Biochemist: A phenylalanine on one of the target's helices sits among the heavy-chain loops of an antibody Fv. The target is a Bacteroidota protein containing a regulator of ribonuclease activity B domain.

Target sequence: MQTDLTQLKSIFIKMNEDGFDTKSSLKWSFYFIDTRKDKLELLFRELKDYNYVIEKFDFNKDDEWVLQVSKIDSLTPEKLHKRNIAFNELADFYDAKLYDGWDVEKL

Starting Fv: VH: EVQLVQSGAEVKKPGASVKVSCKASGYTLRLDRMHWVRQAPGQGLEWIGYIIPNKGRTTYRRKFQGRVTMTADTSTSTVYMELSSLRSEDTAVYYCARAAYDLDTTEHLDYWGQGTLVTVSS VL: DVQVTQSPSSLSASVGDRVTITCRSSQSVDDDPYVNSLSWYLHKPGKAPQLLIYEISNRASGVPDRFSGSGSGTDFTLTISSLQPEDFATYYCQQNDNHRFTFGQGTKVEIK

Modelled complex:
Amino acid sequence: MQTDLTQLKSIFIKMNEDGFDTKSSLKWSFYFIDTRKDKLELLFRELKDYNYVIEKFDFNKDDEWVLQVSKIDSLTPEKLHKRNIAFNELADFYDAKLYDGWDVEKL
Amino acid sequence: EVQLVQSGAEVKKPGASVKVSCKASGYTLRLDRMHWVRQAPGQGLEWIGYIIPNKGRTTYRRKFQGRVTMTADTSTSTVYMELSSLRSEDTAVYYCARAAYDLDTTEHLDYWGQGTLVTVSS
Amino acid sequence: DVQVTQSPSSLSASVGDRVTITCRSSQSVDDDPYVNSLSWYLHKPGKAPQLLIYEISNRASGVPDRFSGSGSGTDFTLTISSLQPEDFATYYCQQNDNHRFTFGQGTKVEIK
């Protein structure tokens, strides 16, 4: 996933304008993709130590496994930028196809 | 307990190469970057580069590009730094230092080896 | 490459004094497209360096409360609120720019 701190700062401003309180605890989801389930299972074993949980782990129509993990967290643009960089590296460490991105929802 | 134990002091002639080892224990040598930092006599700390052990990926300070090679042997939990075409100004104490993999914080060096004195003399 | 300059190069102080060391970077932590950070290390002769502060203001595990870090942009400060005999050492700031490190030249703190 491409990540740009200036772009994230703009996204956070828009999120606050749209009624998200980005300074509060929110449920942040992160998505990993590979054709093999076992690679994503090893990747999740790493994330479990950081208190991530599986939201969804399904095989999609494009013959790919999609791992959605979540954590209740209070992120800033800077922390999310670092998280995106770290998750790109994590996907590469486990030879996963990609880290596909993030979303957020209110608790 | 995390420990980083480096190879012993070395004396080299100009133009030679040196290979310093750093054996890790107390954690799995995999995701955490291993950095190398040196200190020449009377000088401050100087960053050389790092290796990511599980893939052997390296990044070197431009000053050392072409003279430094870092490798890892995860089966022996050991990283190596080799510096070639040695000069007298390469005389320094060389440290390995671990940067823990962390999702919430930027990289910092939490555990250091004891240092390896490399002396380059004619 | 990022350049990091510390001030002063050395200082003398008495036990109990408040000591302030400054660090200036050629690159703002706010202008880096990656998360940029600044750390502080303590280095005593014959010992390996020791992490004190990471991400500008976070104390590393086991570091006493008398050590604090602050700053933003290009200007950063390490403060020792009440200097102790064990605090005489050389202190280094270090900027992390996307896993690339630059150390300041060091500040030697000597006890009067």
């Amino acid at each position: 996933m491409q990540t740009d701190l200036t772009q994230l700062k703009s996204i956070f401003i828009k999120m606050n304008e749209d009624g998200f309180d980005t300074k509060s605890s929110l449920k942040w989801s992160f998505y990993f993709i590979d054709t093999r389930k076992d690679k994503l299972e090893l990747l999740f074993r790493e994330l479990k130590d950081y208190n991530y949980v599986i939201e969804k782990f399904d095989f999609n129509k494009d013959d790919e496994w999609v791992l959605q993990v979540s954590k209740i967290d209070s992120l800033t643009p800077e922390k999310l930028h670092k998280r995106n960089i770290a998750f790109n590296e994590l996907a590469d460490f486990y030879d996963a196809k990609l880290y596909d991105g993030w979303d957020v929802e209110k608790l | 307990e995390v420990q980083l134990v480096q190879s012993g002091a070395e004396v080299k002639k100009p133009g030679a190469s040196v290979k310093v080892s750093c054996k890790a224990s107390g954690y799995t040598l995999r995701l955490d970057r291993m950095h190398w930092v040196r200190q020449a006599p009377g000088q401050g700390l100087e960053w050389i580069g790092y290796i990511i052990p599980n893939k052997g990926r390296t990044t070197y300070r431009r000053k050392f590009q072409g003279r430094v090679t870092m490798t890892a042997d995860t089966s022996t939990s050991t990283v190596y730094m080799e510096l070639s075409s040695l000069r007298s100004e390469d005389t320094a104490v060389y440290y390995c230092a671990r940067a823990a993999y962390d999702l919430d914080t930027t990289e910092h060096l939490d555990y250091w080896g004891q240092g390896t004195l490399v002396t380059v003399s004619s | 490459d990022v350049q990091v300059t510390q001030s002063p190069s050395s200082l003398s102080a008495s036990v109990g004094d408040r000591v302030t060391i400054t660090c200036r970077s050629s690159q703002s932590v706010d202008d880096d497209p990656y998360v940029n950070s600044l750390s502080w290390y303590l280095h005593k002769p014959g010992k390996a360096p020791q992490l004190l502060i990471y991400e500008i203001s976070n104390r590393a595990s086991g570091v006493p409360d008398r050590f604090s870090g602050s700053g933003s942009g290009t200007d950063f400060t390490l403060t020792i609120s009440s200097l102790q005999p064990e605090d005489f050492a050389t202190y280094y700031c270090q900027q992390n720019d996307n896993h690339r490190f630059t150390f300041g030249q060091g500040t030697k703190v000597e006890i009067k």

How do they meet?

Structural biologist: All structures here, and all verdicts on whether binding rises, falls or holds, are computed rather than measured. Numbering is sequential along each chain; antibody residues are marked VH or VL, and the rest are the target's. That phenylalanine, Phe93, forms a hydrophobic surface with Ala86 and Leu90, bordered by charged residues.

Biochemist: In the first round, would VH Tyr101→Met leave the antibody binding any differently?

Structural biologist: Yes, more weakly, by prediction. The tyrosine lies against Leu90 and Phe93 and hydrogen-bonds to the Ala86 backbone. The variant cannot be placed reliably, but flexible methionine may substitute poorly for a ring.

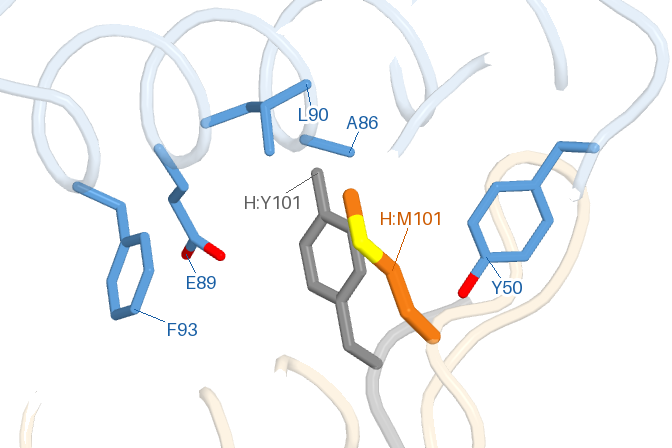
VH Tyr101→Met, with the old side chain gray, the new one orange, and target residues including Ala86, Leu90 and Phe93 blue. Dashes in these pictures mark polar contacts in a single prediction; the text goes by what most predictions agree on, which may be fewer bonds.

Biochemist: After VH Leu31→Trp with VH Arg33→Ser, does binding go down?

Structural biologist: Yes, predicted binding drops. The leucine touches Glu46 and Phe93, while the arginine makes a salt bridge with Glu89 that serine cannot. The new arrangement is uncertain, and neither replacement can be blamed alone.

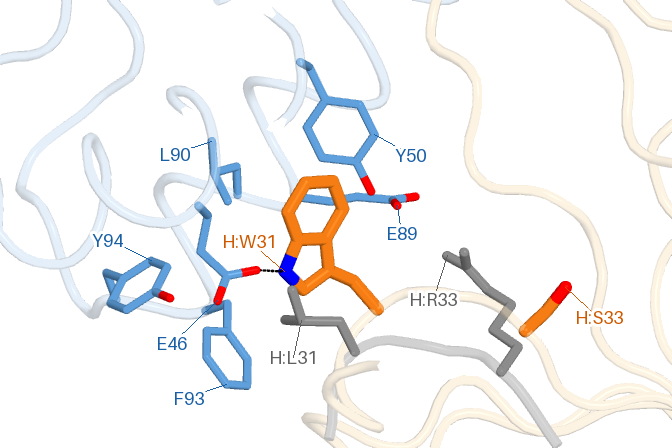
VH Leu31→Trp and VH Arg33→Ser near target Glu46, Glu89 and Phe93.

Biochemist: Does VH Asp104→Ala with VL Asp32→Tyr impair binding?

Structural biologist: Yes, modelled binding is impaired. VH Asp104 pairs with Arg83, whereas VL Asp32 has no consistent partner. Losing the salt bridge may matter, but no dependable structure separates the effects.

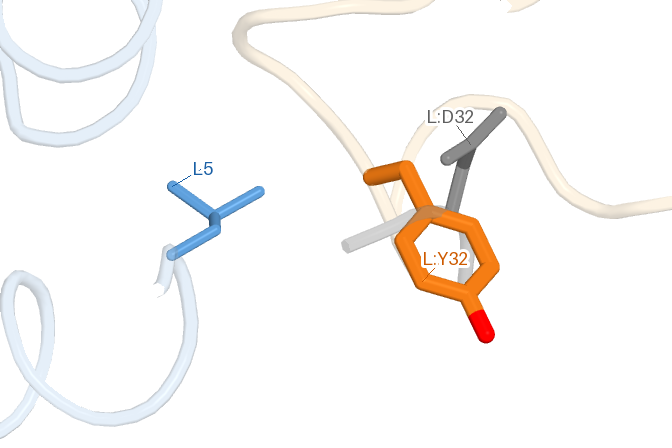
VL Asp32→Tyr near target Leu5, overlaid on the earlier design's pose.

Biochemist: What does VH Asp104→Trp do to binding strength?

Structural biologist: Computed strength decreases. Where the tryptophan settles is unclear, but like alanine it lacks a charge to offer Arg83, which suggests the acid is useful.

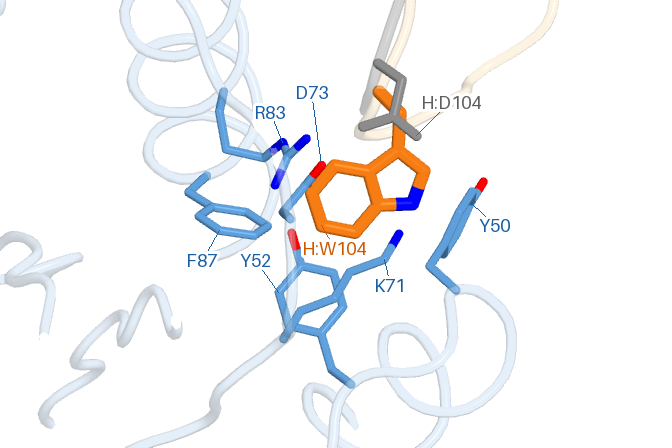
VH Asp104→Trp overlaid on the earlier pose, near target Tyr50, Arg83 and Phe87.

Biochemist: Is VL Asp32→Leu expected to enhance or reduce affinity?

Structural biologist: It is expected to reduce it. The aspartate holds no stable target contact here and the variant's placement is unresolved, so contacts do not explain this.

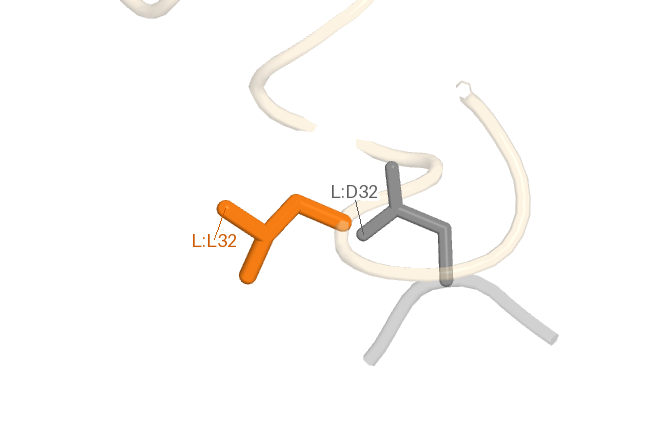
VL Asp32→Leu, with no target residue close enough to draw.

Biochemist: Would VL Pro33→Ser bind any differently from the best design so far?

Structural biologist: No, essentially no differently in the prediction, so the starting design stays. The proline only grazes Leu5, perhaps leaving little to lose; the serine's position is uncertain.

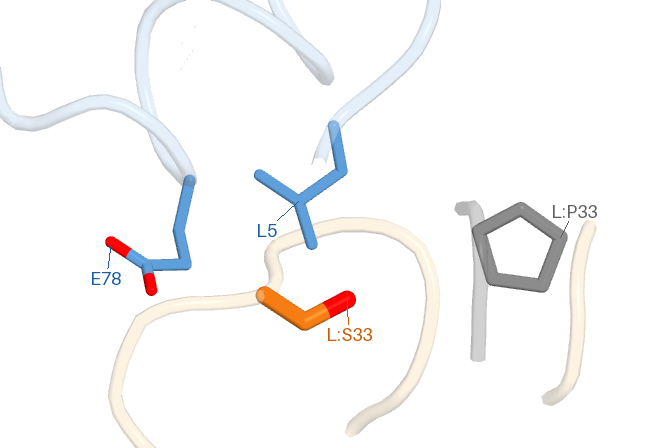
VL Pro33→Ser overlaid on the earlier pose, near target Leu5 and Glu78.

Biochemist: Does binding fall after VH Leu31→Ala?

Structural biologist: Yes, it is predicted to fall. No trustworthy pose emerges, but a methyl group is probably too short to reach Glu46 and Phe93 as leucine does.

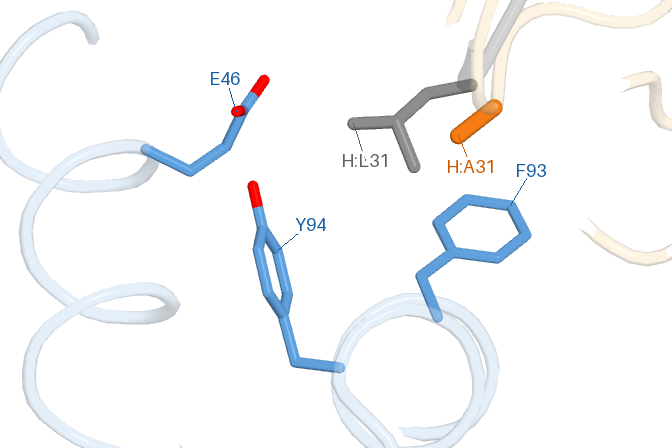
VH Leu31→Ala overlaid on the earlier pose, near target Glu46, Phe93 and Tyr94.

Biochemist: Does VH Tyr101→Phe impair binding?

Structural biologist: No, predicted binding improves greatly, making this the best design so far. The ring gives up its backbone hydrogen bond and Phe93 contact, resting against Ala86 and Leu90. VH Arg30 gains contact with Phe93, and VH Leu31 leaves Glu46. Burying the hydroxyl may have cost more than its hydrogen bond repaid.

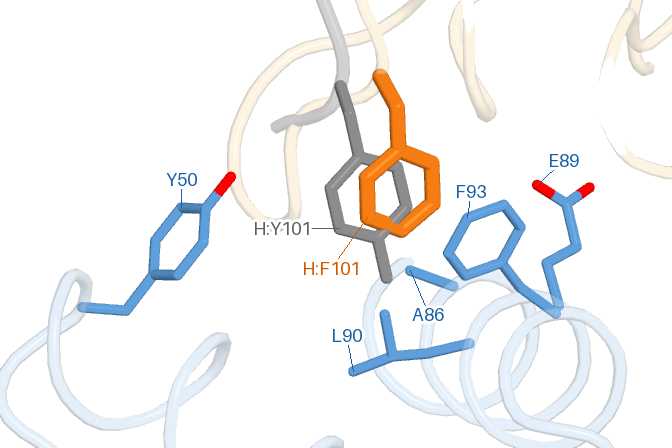
VH Tyr101→Phe near target Ala86, Leu90 and Phe93.

Biochemist: How does VH Asn54→Glu affect binding strength?

Structural biologist: Computed strength increases, and the replacement is carried forward. Both side chains lean on Phe93, so the benefit may be indirect. VH Lys55 gains a hydrogen bond to the Phe93 backbone, VH Arg57 pairs with Asp95, and VH Arg30 trades its Phe93 contact for a hydrogen bond to Tyr94.

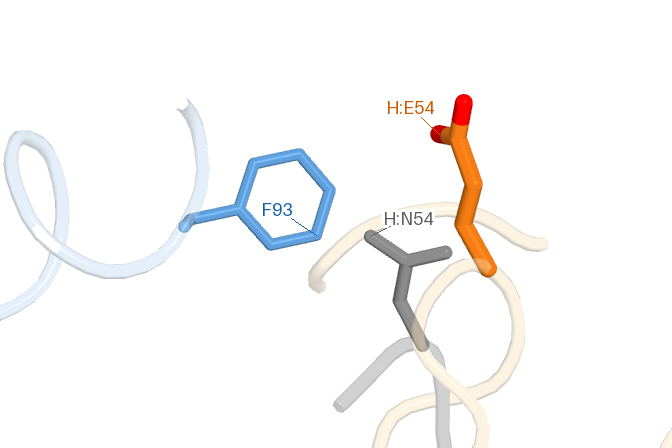
VH Asn54→Glu beside target Phe93.

Biochemist: Should we expect VL Glu55→Asp to raise or lower affinity?

Structural biologist: Lower affinity is expected, so glutamate stays. It brushes Lys82, while aspartate makes no lasting contact, perhaps being too short. VH Arg30 also returns to Phe93.

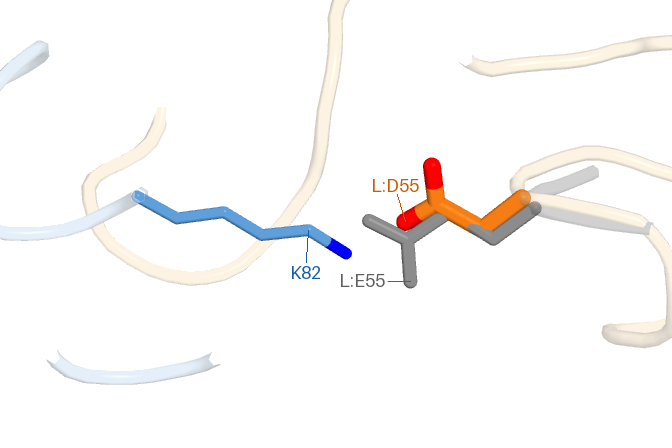
VL Glu55→Asp beside target Lys82.

Biochemist: Would VH Leu103→Glu make the antibody bind any differently?

Structural biologist: Yes, far more weakly, by prediction. Leucine nestles against Tyr50, Arg83 and Phe87. Glutamate keeps Tyr50, hydrogen-bonds to Tyr52 and forms salt bridges with Lys71 and Arg83, but it leaves Phe87, the pose shifts, and VH Arg30 loses Tyr94. The new polar contacts apparently cannot repay the lost hydrophobic fit.

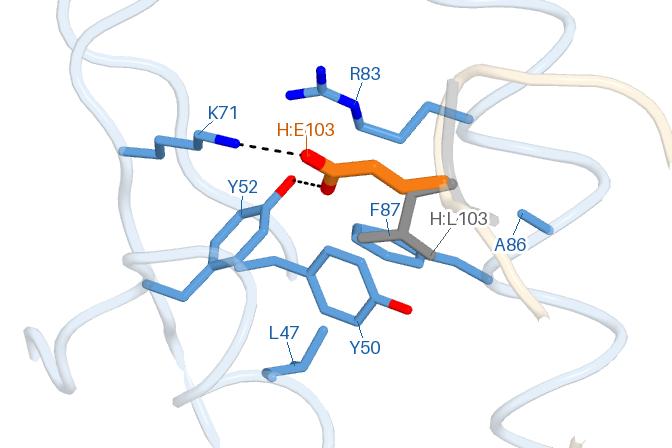
VH Leu103→Glu among target Tyr50, Tyr52, Lys71, Arg83 and Phe87.

Biochemist: With VH Glu54→Gly and VL Tyr34→Ile together, does binding go down?

Structural biologist: No, modelled binding goes up, and both are kept. Glycine only skims Phe93, and the bonds recently gained by VH Lys55 and VH Arg57 disappear. Isoleucine sits against His81 and Lys82, whereas tyrosine touched Ile85 and hydrogen-bonded to Glu89. VH Arg30 regains Phe93. This round cannot credit either replacement separately.

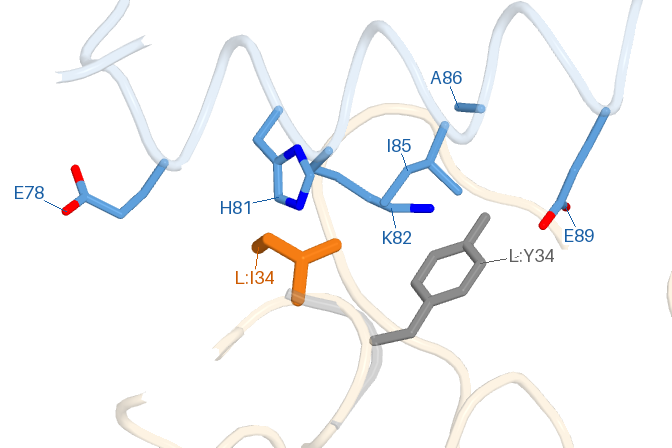
VL Tyr34→Ile near target His81, Lys82, Ile85 and Glu89.

Biochemist: Does VH Arg33→Lys with VH Phe101→Asn impair binding?

Structural biologist: Yes, predicted binding is severely impaired, with no reliable structure. Polar asparagine probably cannot cover Ala86 and Leu90 as the ring does, and lysine may pair differently with Glu89, but their shares are unknown.

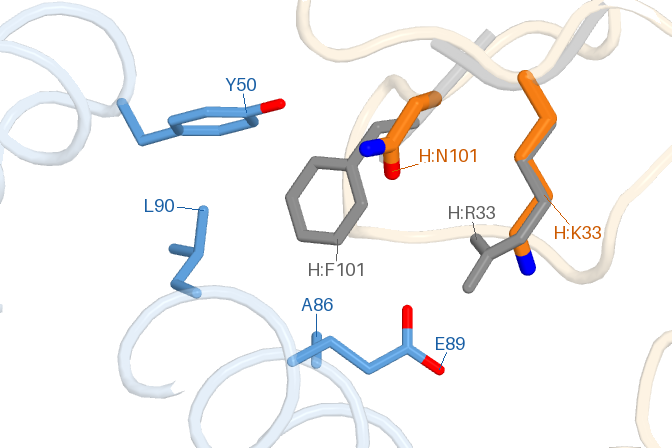
VH Phe101→Asn and VH Arg33→Lys overlaid on the earlier pose, near target Ala86, Glu89 and Leu90.

Biochemist: What is the impact of VH Ile52→Leu with VH Thr106→Ile?

Structural biologist: Computed binding strength is about the same, so neither is kept. Leucine preserves the Phe93 contact, and isoleucine meets Lys82 more fully than threonine. Lys82 gains a salt bridge with VL Glu55 and swaps a backbone hydrogen bond from VH Asp102 to VH Asp104, changes that may balance out.

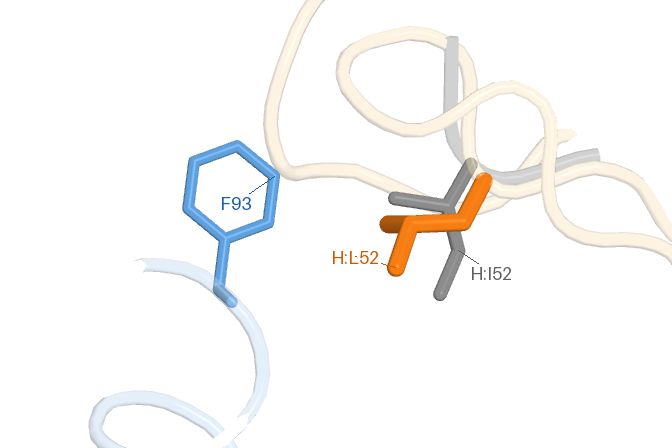
VH Ile52→Leu beside target Phe93.

Biochemist: Is VH Leu31→Phe expected to enhance or reduce affinity?

Structural biologist: A reduction is expected. The ring keeps Phe93 and reaches Leu90, while Lys82 gains VL Glu55 and loses the VH Asp102 backbone. Since alanine also fares worse, leucine's size and shape seem to suit this spot.

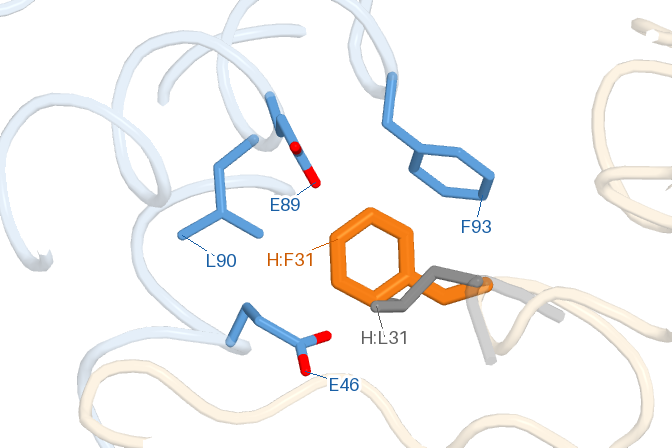
VH Leu31→Phe near target Glu46, Leu90 and Phe93.

Biochemist: Would VH Arg30→Lys bind any differently from the best design so far?

Structural biologist: No, predicted binding is essentially level, and arginine stays. Lysine retains the Glu46 salt bridge and Phe93 contact without the Tyr94 hydrogen bond, and VH Leu31 touches Glu46 again. That hydrogen bond seems dispensable.

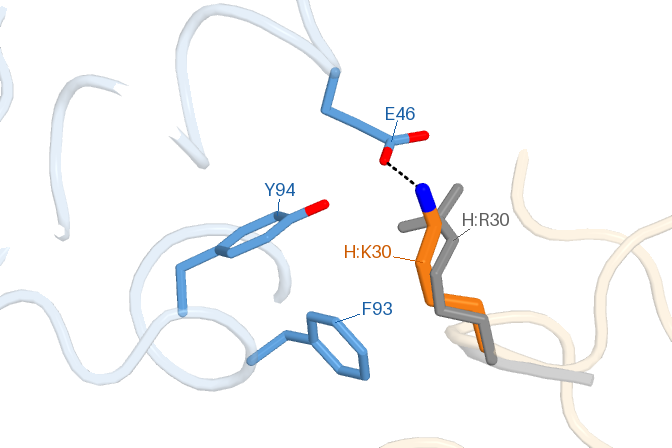
VH Arg30→Lys near target Glu46, Phe93 and Tyr94.

Biochemist: Which design is best overall?

Structural biologist: The one carrying VH Tyr101→Phe, VH Asn54→Gly and VL Tyr34→Ile, predicted to bind far better than the start.

Its sequence: VH: EVQLVQSGAEVKKPGASVKVSCKASGYTLRLDRMHWVRQAPGQGLEWIGYIIPGKGRTTYRRKFQGRVTMTADTSTSTVYMELSSLRSEDTAVYYCARAAFDLDTTEHLDYWGQGTLVTVSS VL: DVQVTQSPSSLSASVGDRVTITCRSSQSVDDDPIVNSLSWYLHKPGKAPQLLIYEISNRASGVPDRFSGSGSGTDFTLTISSLQPEDFATYYCQQNDNHRFTFGQGTKVEIK

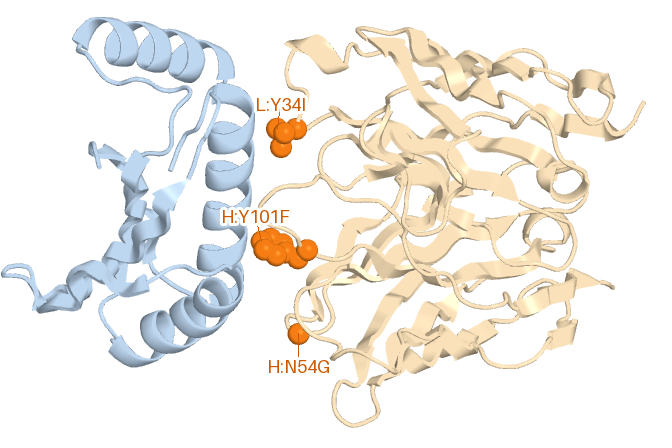
The final complex, target pale blue and antibody pale orange, with side chains that differ from the start as orange spheres.

Biochemist: So what does this target want from a binder?

Structural biologist: The predictions favor a hydrophobic center: phenylalanine at VH 101 over Ala86 and Leu90, leucine at VH 103 against Tyr50 and Phe87, and medium aliphatic side chains at VH 31 and VH 52 around Phe93. At the rim, they favor a positive charge at VH 30 for Glu46 and aspartate at VH 104 for Arg83. The best design also sets VH Arg33, VH Lys55 and VH Arg57 against Glu89, Asp95 and Asp92 respectively, and VL Asp32 hydrogen-bonds to His81. VH Gly54 and VL Ile34 are supported only as a pair.

They disfavor losing the ring at VH 101, putting an acid at VH 103, shrinking or enlarging VH Leu31, shortening VL Glu55, and removing the charge from VH Asp104 or VL Asp32.